# Design review: an antibody Fv against a TusA family sulfurtransferase

The target was a sulfurtransferase TusA family protein from Polymorphobacter.

Target sequence: MTGPTLIDARGLRCPWPVLRLARALRDGASVELLSDDPAAAGEVAAFAAGRGLKIIASESAAGSMRFVVGG

Starting Fv, numbered sequentially along each chain: VH: QVQLQQPGAELVRPGASVKLSCKASGYTYELTMYNWFKQRPDQGLEWIGRILIDLRILHYNQKFKDKAILTVDRSSSTAYMQLSSLTSEDSAVYYCTRDDFGNPDDGDDEYWGQGTSVTVSS VL: DVVMTQTPLSLPVSLGDQASISCRSSQTLLHKNDYNFLHWYLQKPGQSPKLLIYKGSERTSGVPDRFSGSGSGTDFTLKISRVEAEDLGVYFCSQAFSADVTFGGGTKLEIK

In silico complex, binder last:
């Protein structure tokens, strides 16, 4: 398992950040998602919970959020 | 190939509600999204809303949030839109679409139903 | 809301002519020099819209190469190099960059 795949979804709005996350995860890799959409935290949390995936969220340097998702 | 079946026409009274169906046949993938659109003959296309079940996303155009309710029955592969408190302004053709983002073998696929013509008070 | 301004409203042509349709958005549709969230549809009479071009310039399967999409950011063009009778109908641009989907007002491609 290499390091997480980076998805930079800053500037995108619902549903695109979480959809890109979900597509990247279908290959079984962990994913690091960057998003500045206010809805992203709730959408990522719901997605991860529905799939039994772990999530780590933190604020990034640009005032956006970083989500590391994978299991 | 996914096909979307919509009833051809609905005739309804003002003030009533109608529930429009969009039955999908063919393969089902994760990460599917249904959208609904309204088209009146001289007013172009308006987006009503979307539902993306696997991601728990349900999003309405502000204009329609008190008019339309979107649901999906996964067991029958049918998307629904209920329109309430019908007036003549709701007379239109309503399209459902489905986008499949989970197909591992190709890019995004977009499928359109043939539309349901809703007539209020005729 | 992202406003989509489409011109012209009506585009009369002779068969074999080149046709050009313009679409302008009120804000950029380009994500990080990646691709544009701009799509083109054709609606023939009595039919549902069909997606022709996605991401600003990508033809969907079965769309002839006489259709091309170009532009980036806020200004987009659909060109048809040699109009055929099957190309007649109403063309719409749409954006899905914002949370809402919005459409241009449409361009009717019709015979002179």
């Amino acid at each position: 398992m290499t390091g997480p795949t980076l998805i930079d979804a800053r500037g995108l709005r619902c549903p695109w950040p979480v959809l890109r996350l979900a597509r990247a995860l279908r290959d079984g890799a962990s994913v690091e998602l960057l998003s500045d959409d206010p809805a992203a935290a709730g959408e990522v949390a719901a997605f991860a919970a529905g799939r039994g995936l772990k999530i780590i969220a933190s604020e990034s340097a640009a005032g956006s959020m970083r989500f590391v998702v994978g299991g | 190939q996914v096909q979307l079946q919509q009833p051809g026409a609905e005739l309804v009274r003002p003030g009533a509600s109608v529930k429009l169906s969009c039955k999908a046949s063919g393969y089902t993938y994760e990460l599917t999204m249904y959208n609904w659109f309204k088209q009146r003959p001289d007013q172009g296309l308006e987006w009503i809303g979307r539902i993306l079940i696997d991601l728990r996303i349900l999003h309405y155009n502000q204009k329609f949030k008190d008019k339309a309710i979107l649901t999906v029955d996964r067991s029958s592969s049918t998307a629904y839109m209920q329109l309430s408190s019908l007036t003549s302004e709701d007379s239109a053709v309503y399209y459902c679409t489905r986008d499949d983002f989970g197909n591992p073998d190709d890019g995004d696929d977009e499928y359109w139903g043939q539309g349901t013509s809703v007539t209020v008070s005729s | 809301d992202v406003v989509m301004t489409q011109t012209p409203l009506s585009l009369p042509v002779s068969l074999g002519d080149q046709a050009s349709i313009s679409c302008r958005s009120s804000q950029t549709l380009l994500h990080k020099n990646d691709y544009n969230f701009l799509h083109w549809y054709l609606q023939k009479p009595g039919q549902s819209p069909k997606l022709l071009i996605y991401k600003g310039s990508e033809r969907t399967s079965g769309v002839p190469d006489r259709f091309s999409g170009s532009g980036s950011g806020t200004d987009f063009t659909l060109k048809i190099s040699r109009v055929e009778a099957e190309d007649l109908g109403v063309y719409f641009c749409s954006q899905a960059f914002s949370a809402d989907v919005t459409f241009g007002g449409g361009t009717k491609l019709e015979i002179k």

All structures and binding changes described here were predicted by a computational model, and none was observed experimentally.

## Step 1: heavy Phe101Tyr

Heavy Phe101Tyr was predicted to impair binding and was not kept. In CDR-H3, the phenylalanine had rested against target Trp16 and Leu19 and made a backbone hydrogen bond to target Arg23. Tyrosine gave these up and lay against target Arg26 instead, suggesting that the hydrophobic patch accommodated the added hydroxyl poorly.

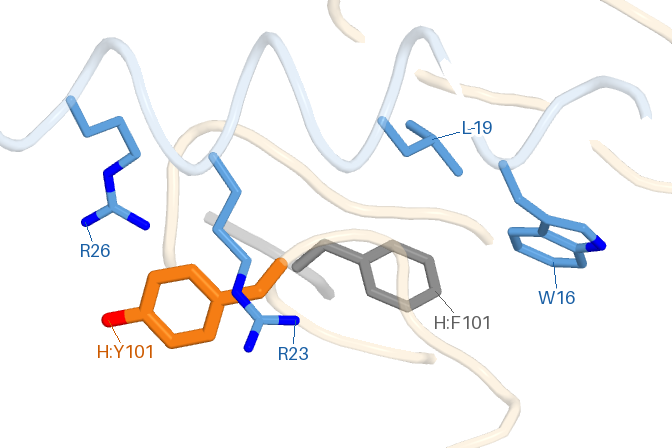
Heavy Phe101Tyr, with the old side chain in gray, the new one in orange, and target Trp16, Leu19, Arg23 and Arg26 in blue. In every panel, a dashed line is a polar contact in that particular model; the text follows the consensus of the predictions, so the two can differ.

## Step 2: light Asp34Gly/Tyr35Phe

With light Asp34Gly/Tyr35Phe, the Fv was far less likely to bind, by the model, and the pair was dropped. Both CDR-L1 residues had engaged target Arg20, the aspartate through a salt bridge and the tyrosine through a hydrogen bond. The variant could not be placed reliably on the target. Removing the arginine's polar partners was a plausible cause, although glycine may also have loosened the loop.

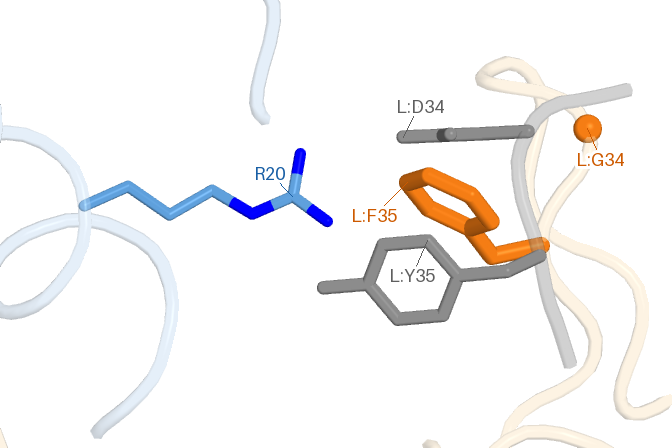
Light Asp34Gly/Tyr35Phe beside target Arg20, with the variant superimposed on the earlier design's pose.

## Step 3: heavy Ile57Pro

Heavy Ile57Pro was predicted to be deleterious, so the starting design stood. The CDR-H2 isoleucine had leaned on target Glu43, while the proline variant gave no dependable binding geometry. Proline restricts the backbone and lacks an amide hydrogen, so it may have distorted this stretch of the loop.

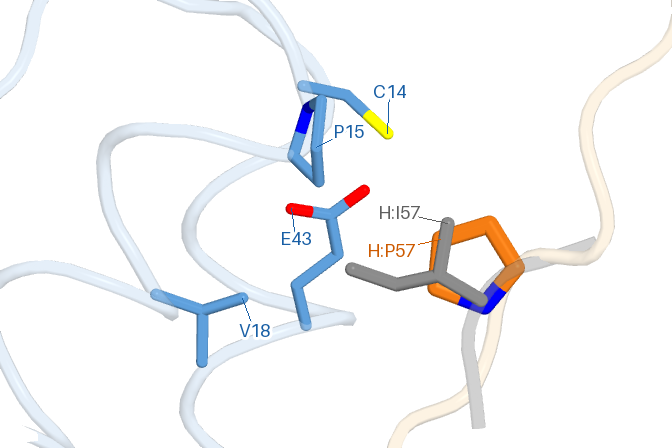
Heavy Ile57Pro with target Cys14, Pro15, Val18 and Glu43.

## Step 4: heavy Leu31Ser/light Phe37Glu

Heavy Leu31Ser/light Phe37Glu was predicted to impair binding severely and was discarded. Heavy Leu31 in CDR-H1 had contacted target Ala22 and Arg23, and light Phe37 in CDR-L1 had covered target Leu12 and Trp16. The new complex was too uncertain to interpret. Both replacements removed hydrophobic surface, and glutamate would have brought a charge to a nonpolar patch, but their effects could not be separated.

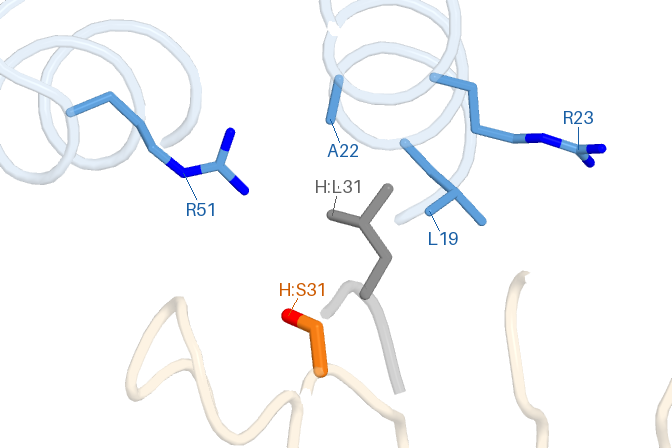
Heavy Leu31Ser with target Leu19, Ala22, Arg23 and Arg51, the variant overlaid on the earlier design's pose.

## Step 5: light Tyr35Phe/Phe97Trp

Light Tyr35Phe/Phe97Trp made the Fv much less likely to bind, by the model, and was also dropped. Light Tyr35 had hydrogen-bonded to target Arg20, and light Phe97 in CDR-L3 had sat against target Leu12. No trustworthy arrangement emerged for the variant. The missing hydroxyl, the bulkier indole or both could have been responsible. Light Tyr35Phe also featured in step 2, but never appeared alone.

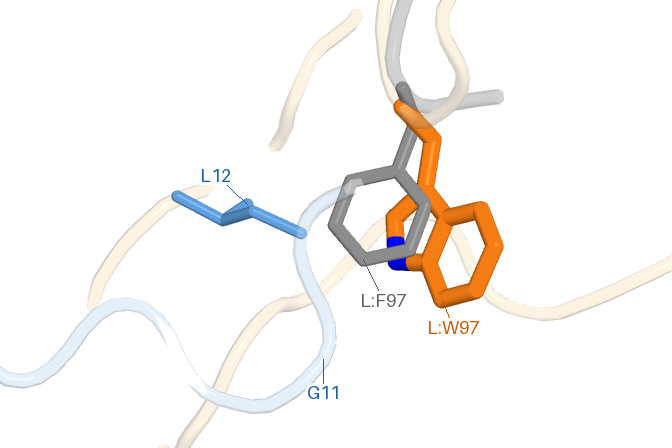
Light Phe97Trp near target Gly11 and Leu12, with the variant placed on the earlier design's pose.

## Step 6: light Phe97Tyr

Light Phe97Tyr was predicted to be deleterious, leaving the starting sequence as the best design so far. Tyrosine retained the contact with target Leu12, reached target Gly11 and hydrogen-bonded to its backbone. Elsewhere, heavy Glu30 gained a salt bridge to target Arg26, and heavy Pro104 a backbone hydrogen bond to target Arg23. These gains did not explain the outcome, though stripping water from the hydroxyl may have been costly.

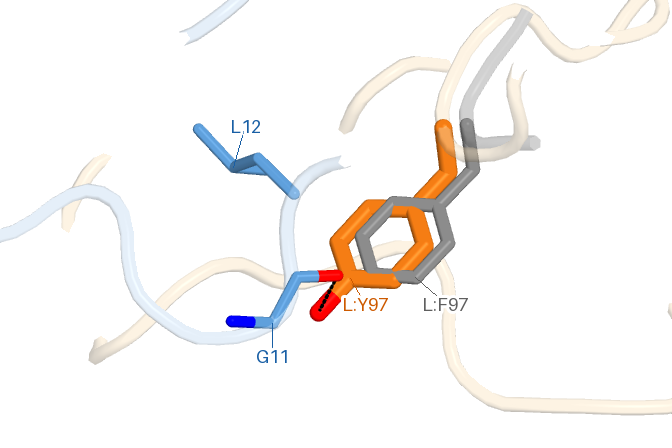
Light Phe97Tyr with target Gly11 and Leu12.

## Step 7: light His31Phe

Light His31Phe was predicted to improve binding and was carried forward. The CDR-L1 histidine had touched target Leu12 and hydrogen-bonded to the backbone of target Arg10. Phenylalanine kept only the leucine contact, for which a nonpolar ring was probably better suited. Light Lys32 also stopped pressing against target Arg10, possibly easing repulsion between like charges, and heavy Arg56 came to rest on target Gly50.

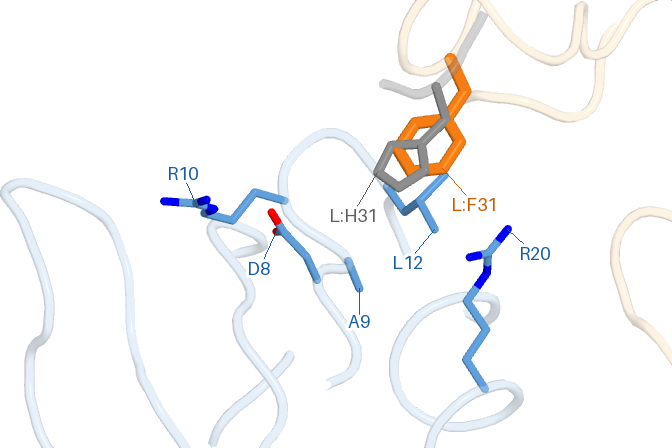
Light His31Phe with target Asp8, Ala9, Arg10, Leu12 and Arg20.

## Step 8: light Lys32Ser

The prediction for light Lys32Ser was neutral, and lysine stayed. In the best design so far, this CDR-L1 residue formed a salt bridge with target Asp8 and a hydrogen bond to its backbone. Serine made no lasting contact. Either those bonds were worth little, or new contacts compensated, such as light Phe31 against target Ala9.

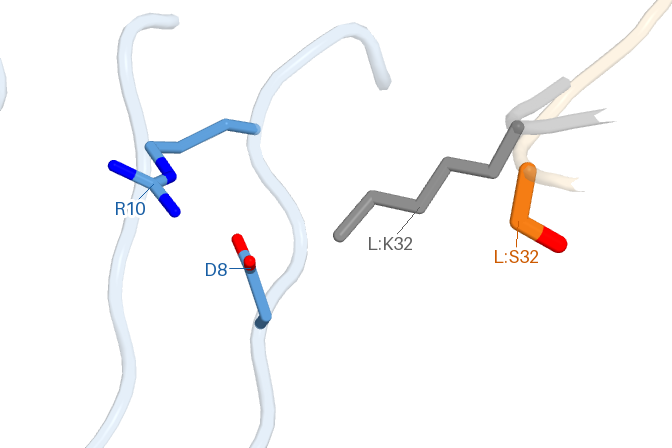
Light Lys32Ser beside target Asp8 and Arg10.

## Step 9: heavy Arg50Leu

Heavy Arg50Leu was predicted to impair binding and was rejected. Both side chains met target Pro15 from CDR-H2, so that contact did not account for the difference. Among several shifts elsewhere, light Phe37 lost target Trp16 and heavy Arg56 lost target Gly50, while light Ser98 reached target Arg13. The arginine's length or polarity may have helped set the Fv's orientation.

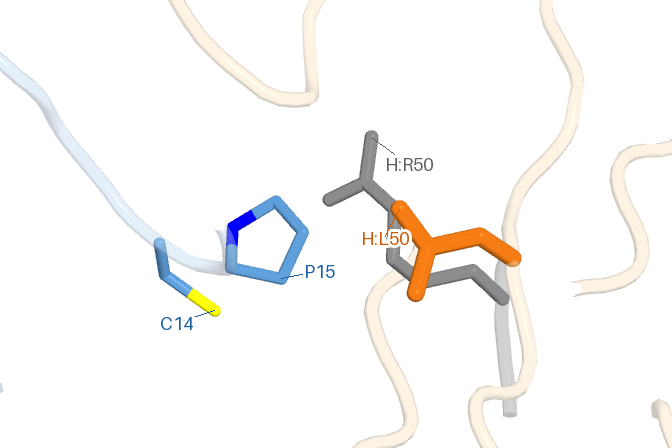
Heavy Arg50Leu with target Cys14 and Pro15.

## Step 10: heavy Pro104Ser

With heavy Pro104Ser, the Fv was more likely to bind, by the model, and this replacement joined light His31Phe. The CDR-H3 proline had made no consistent contact, and serine only grazed target Arg23. Its neighbour, heavy Asp105, however, now lay against that arginine and formed a salt bridge with it. The benefit was probably indirect, with a freer backbone letting the aspartate reach the positive charge.

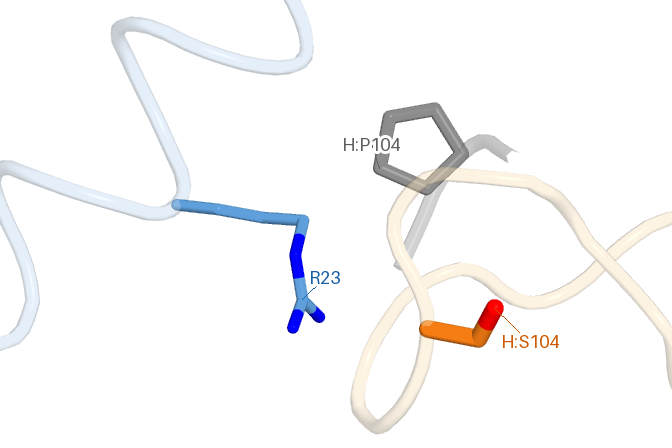
Heavy Pro104Ser near target Arg23, with the old binder superimposed on the new pose.

## Step 11: heavy Arg56Lys

Heavy Arg56Lys left predicted binding about the same and was not adopted. The CDR-H2 arginine had lain across target Ala46 and Gly50, whereas lysine reached only the alanine. Another long, positive side chain apparently sufficed, and the glycine contact seemed to matter little.

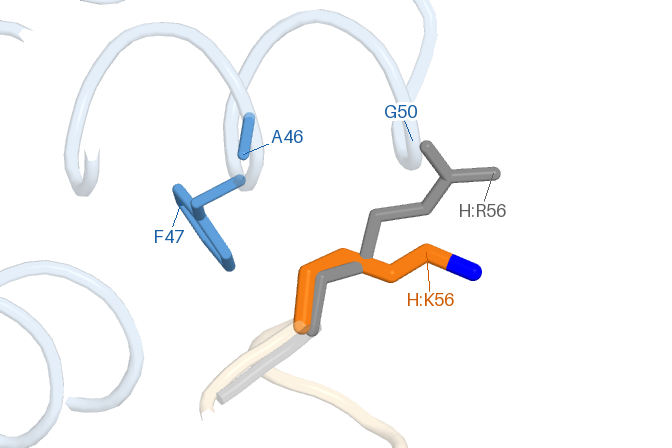
Heavy Arg56Lys with target Ala46, Phe47 and Gly50.

## Step 12: light Asn33Glu/Ala96Thr

Light Asn33Glu/Ala96Thr was predicted to be beneficial, and both replacements entered the best design so far. Light position 33 in CDR-L1 had no stable target contact before or after, and light position 96 in CDR-L3 kept its backbone hydrogen bond to target Trp16.

The differences lay elsewhere. Heavy Arg50 and His59 closed on target Cys14, the arginine hydrogen-bonding to its backbone, while light Lys32 lost its salt bridge to target Asp8. The Fv may have settled differently on the target, but neither replacement could be credited individually.

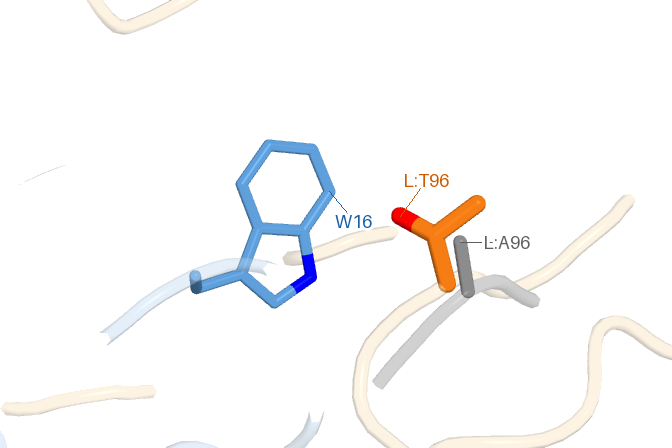
Light Ala96Thr beside target Trp16.

## Step 13: heavy Leu55Ile/light Phe31Gly

Heavy Leu55Ile/light Phe31Gly was predicted to impair binding, and neither replacement was kept. Heavy Leu55 in CDR-H2 had nestled among target Val18, Leu19 and Phe47; isoleucine, which branches closer to the backbone, missed Leu19. Glycine at light position 31 gave up target Leu12. Lost hydrophobic packing was the likely cause, although this step could not apportion it between the sites.

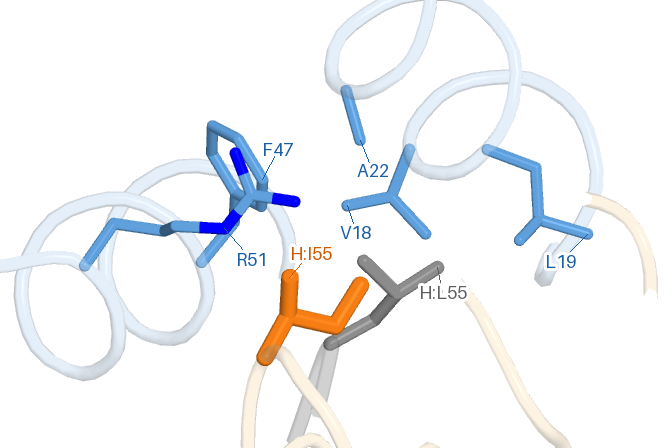
Heavy Leu55Ile with target Val18, Leu19, Ala22, Phe47 and Arg51.

## Step 14: heavy Glu30Asp/Leu55Ser

The heavy Glu30Asp/Leu55Ser variant was less likely to bind, by the model, and was set aside. In CDR-H1, aspartate preserved the glutamate's salt bridge to target Arg51. The small, polar serine still touched target Phe47 but no longer reached Val18 or Leu19. That made it the likelier culprit, though it was not tested separately.

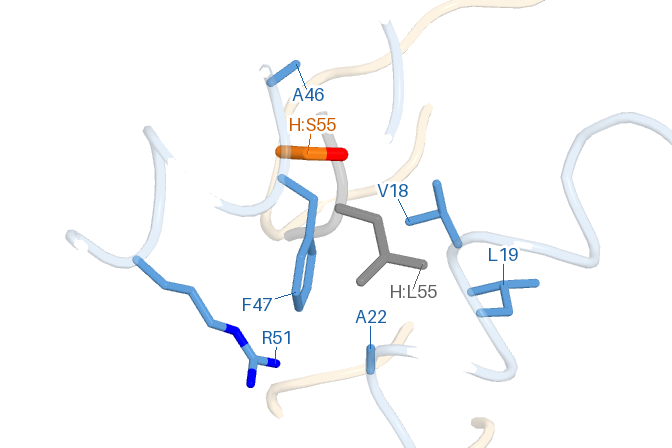
Heavy Leu55Ser with target Val18, Leu19, Ala22, Ala46, Phe47 and Arg51.

## Step 15: heavy Ile57Gly

Heavy Ile57Gly was predicted to be deleterious and was not retained. By this stage the isoleucine rested on target Pro15 and Val18, and glycine held neither. Heavy Arg50 also let go of target Cys14. Together with step 3, this suggested that the position needed a side chain able to reach the target, on a backbone neither unusually constrained nor unusually flexible.

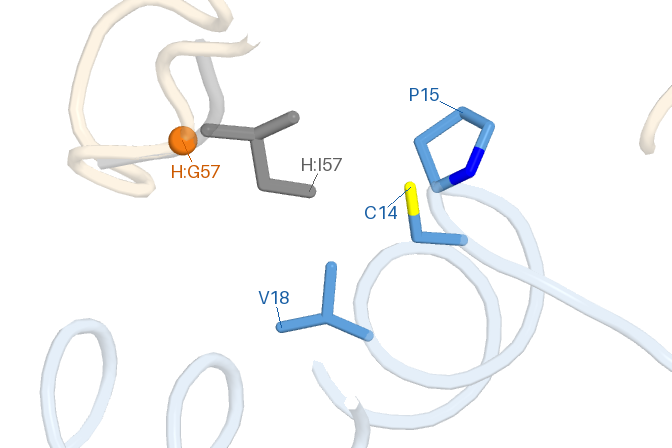
Heavy Ile57Gly with target Cys14, Pro15 and Val18.

## Step 16: heavy Asn103Ser

Heavy Asn103Ser was predicted to be neutral, so asparagine remained. It had only brushed target Arg23 from CDR-H3, and serine made similarly faint contact with target Arg23 and Arg26. Heavy Gly102 lost its backbone hydrogen bond to target Arg23, and heavy Asp105 its packing there, at no evident cost. The side chain appeared peripheral.

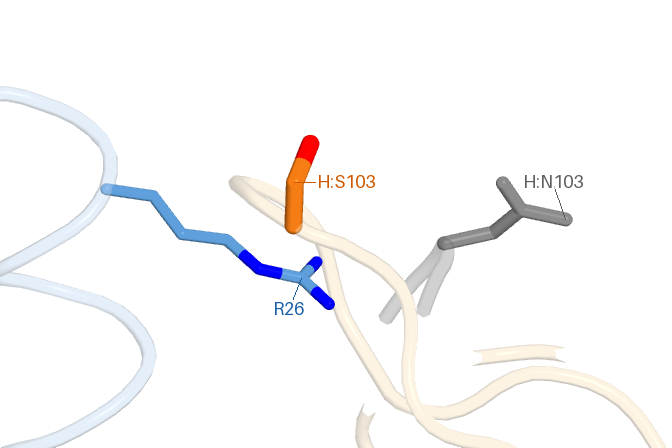
Heavy Asn103Ser near target Arg26, with the old binder overlaid on the new pose.

## Step 17: heavy Ile57Gln

With heavy Ile57Gln, the Fv was about as likely to bind, by the model, and isoleucine was retained. Glutamine lost target Pro15 but kept Val18 and added a hydrogen bond to the backbone of target Glu43, perhaps an even exchange. Heavy Arg50 again parted from target Cys14, suggesting that this contact was not essential.

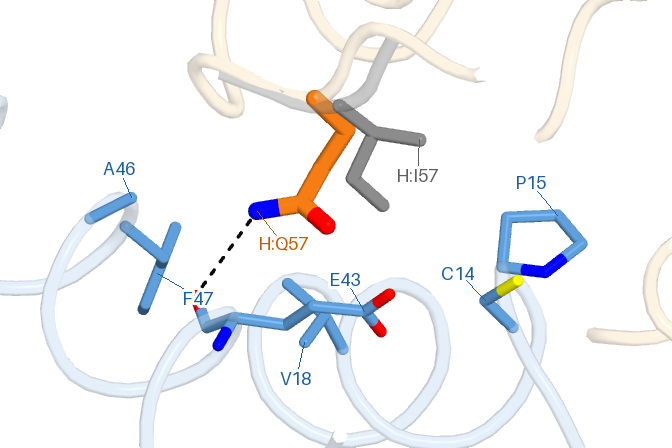
Heavy Ile57Gln with target Cys14, Pro15, Val18, Glu43, Ala46 and Phe47.

## Step 18: light Phe31Gly

Light Phe31Gly alone was predicted to impair binding and was rejected. Removing the ring abolished its contact with target Leu12, and a new salt bridge from heavy Asp105 to target Arg20 evidently did not compensate. This supported a role for nonpolar packing at light position 31. It also meant that step 13 could be explained without blaming heavy Leu55Ile.

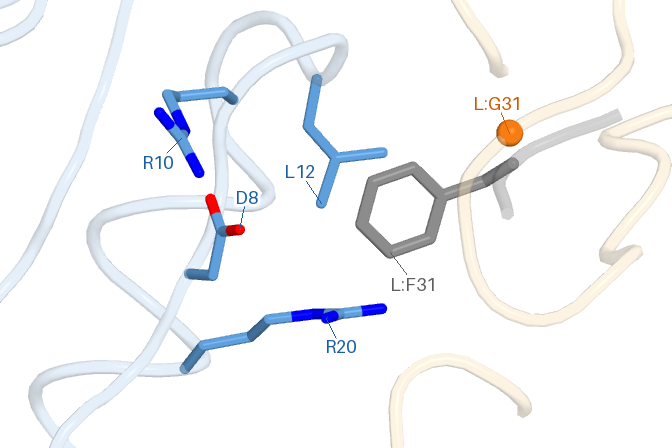
Light Phe31Gly with target Asp8, Arg10, Leu12 and Arg20.

## The final design

The best design overall came from step 12 and carried heavy Pro104Ser with light His31Phe/Asn33Glu/Ala96Thr. By the model, it was far more likely to bind than the starting Fv, and its interface was predicted with confidence.

Final sequence: VH: QVQLQQPGAELVRPGASVKLSCKASGYTYELTMYNWFKQRPDQGLEWIGRILIDLRILHYNQKFKDKAILTVDRSSSTAYMQLSSLTSEDSAVYYCTRDDFGNSDDGDDEYWGQGTSVTVSS VL: DVVMTQTPLSLPVSLGDQASISCRSSQTLLFKEDYNFLHWYLQKPGQSPKLLIYKGSERTSGVPDRFSGSGSGTDFTLKISRVEAEDLGVYFCSQTFSADVTFGGGTKLEIK

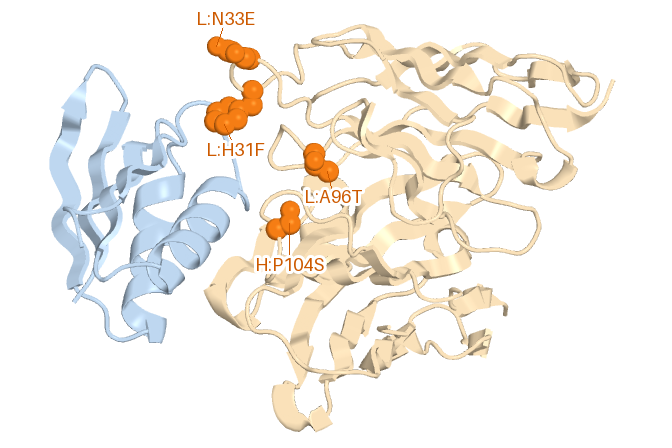
The whole final complex, with the target in pale blue, the binder in pale orange and side chains that differ from the start as orange spheres.

## What this target wanted from a binder

The predictions favored hydrophobic coverage of target Leu12, Trp16, Val18 and Leu19. Light Phe31, Phe37 and Phe97 gathered around target Leu12, heavy Phe101 covered target Trp16 and Leu19, and heavy Leu55 spanned target Val18, Leu19 and Phe47. Beside target Pro15, arginine was preferred to leucine at heavy position 50, while heavy position 57 accepted isoleucine or glutamine.

Around that core, the predictions favored acidic partners for the target's arginines: heavy Glu30 for target Arg51, and heavy Asp105 for target Arg23, with serine preferred to proline at heavy position 104. Light Glu33 and Thr96 were supported only as a pair. Light position 32 and heavy positions 56 and 103 tolerated the replacements tried.

The changes to avoid, by the model, were tyrosine at heavy position 101 or light position 97, glycine at light position 31, and glycine or proline at heavy position 57. Combinations that put polar residues at heavy positions 31 or 55 or light position 37 were also disfavored. So were those that removed the polar groups of light Asp34 or Tyr35, although their early bonds to target Arg20 were absent from the final interface.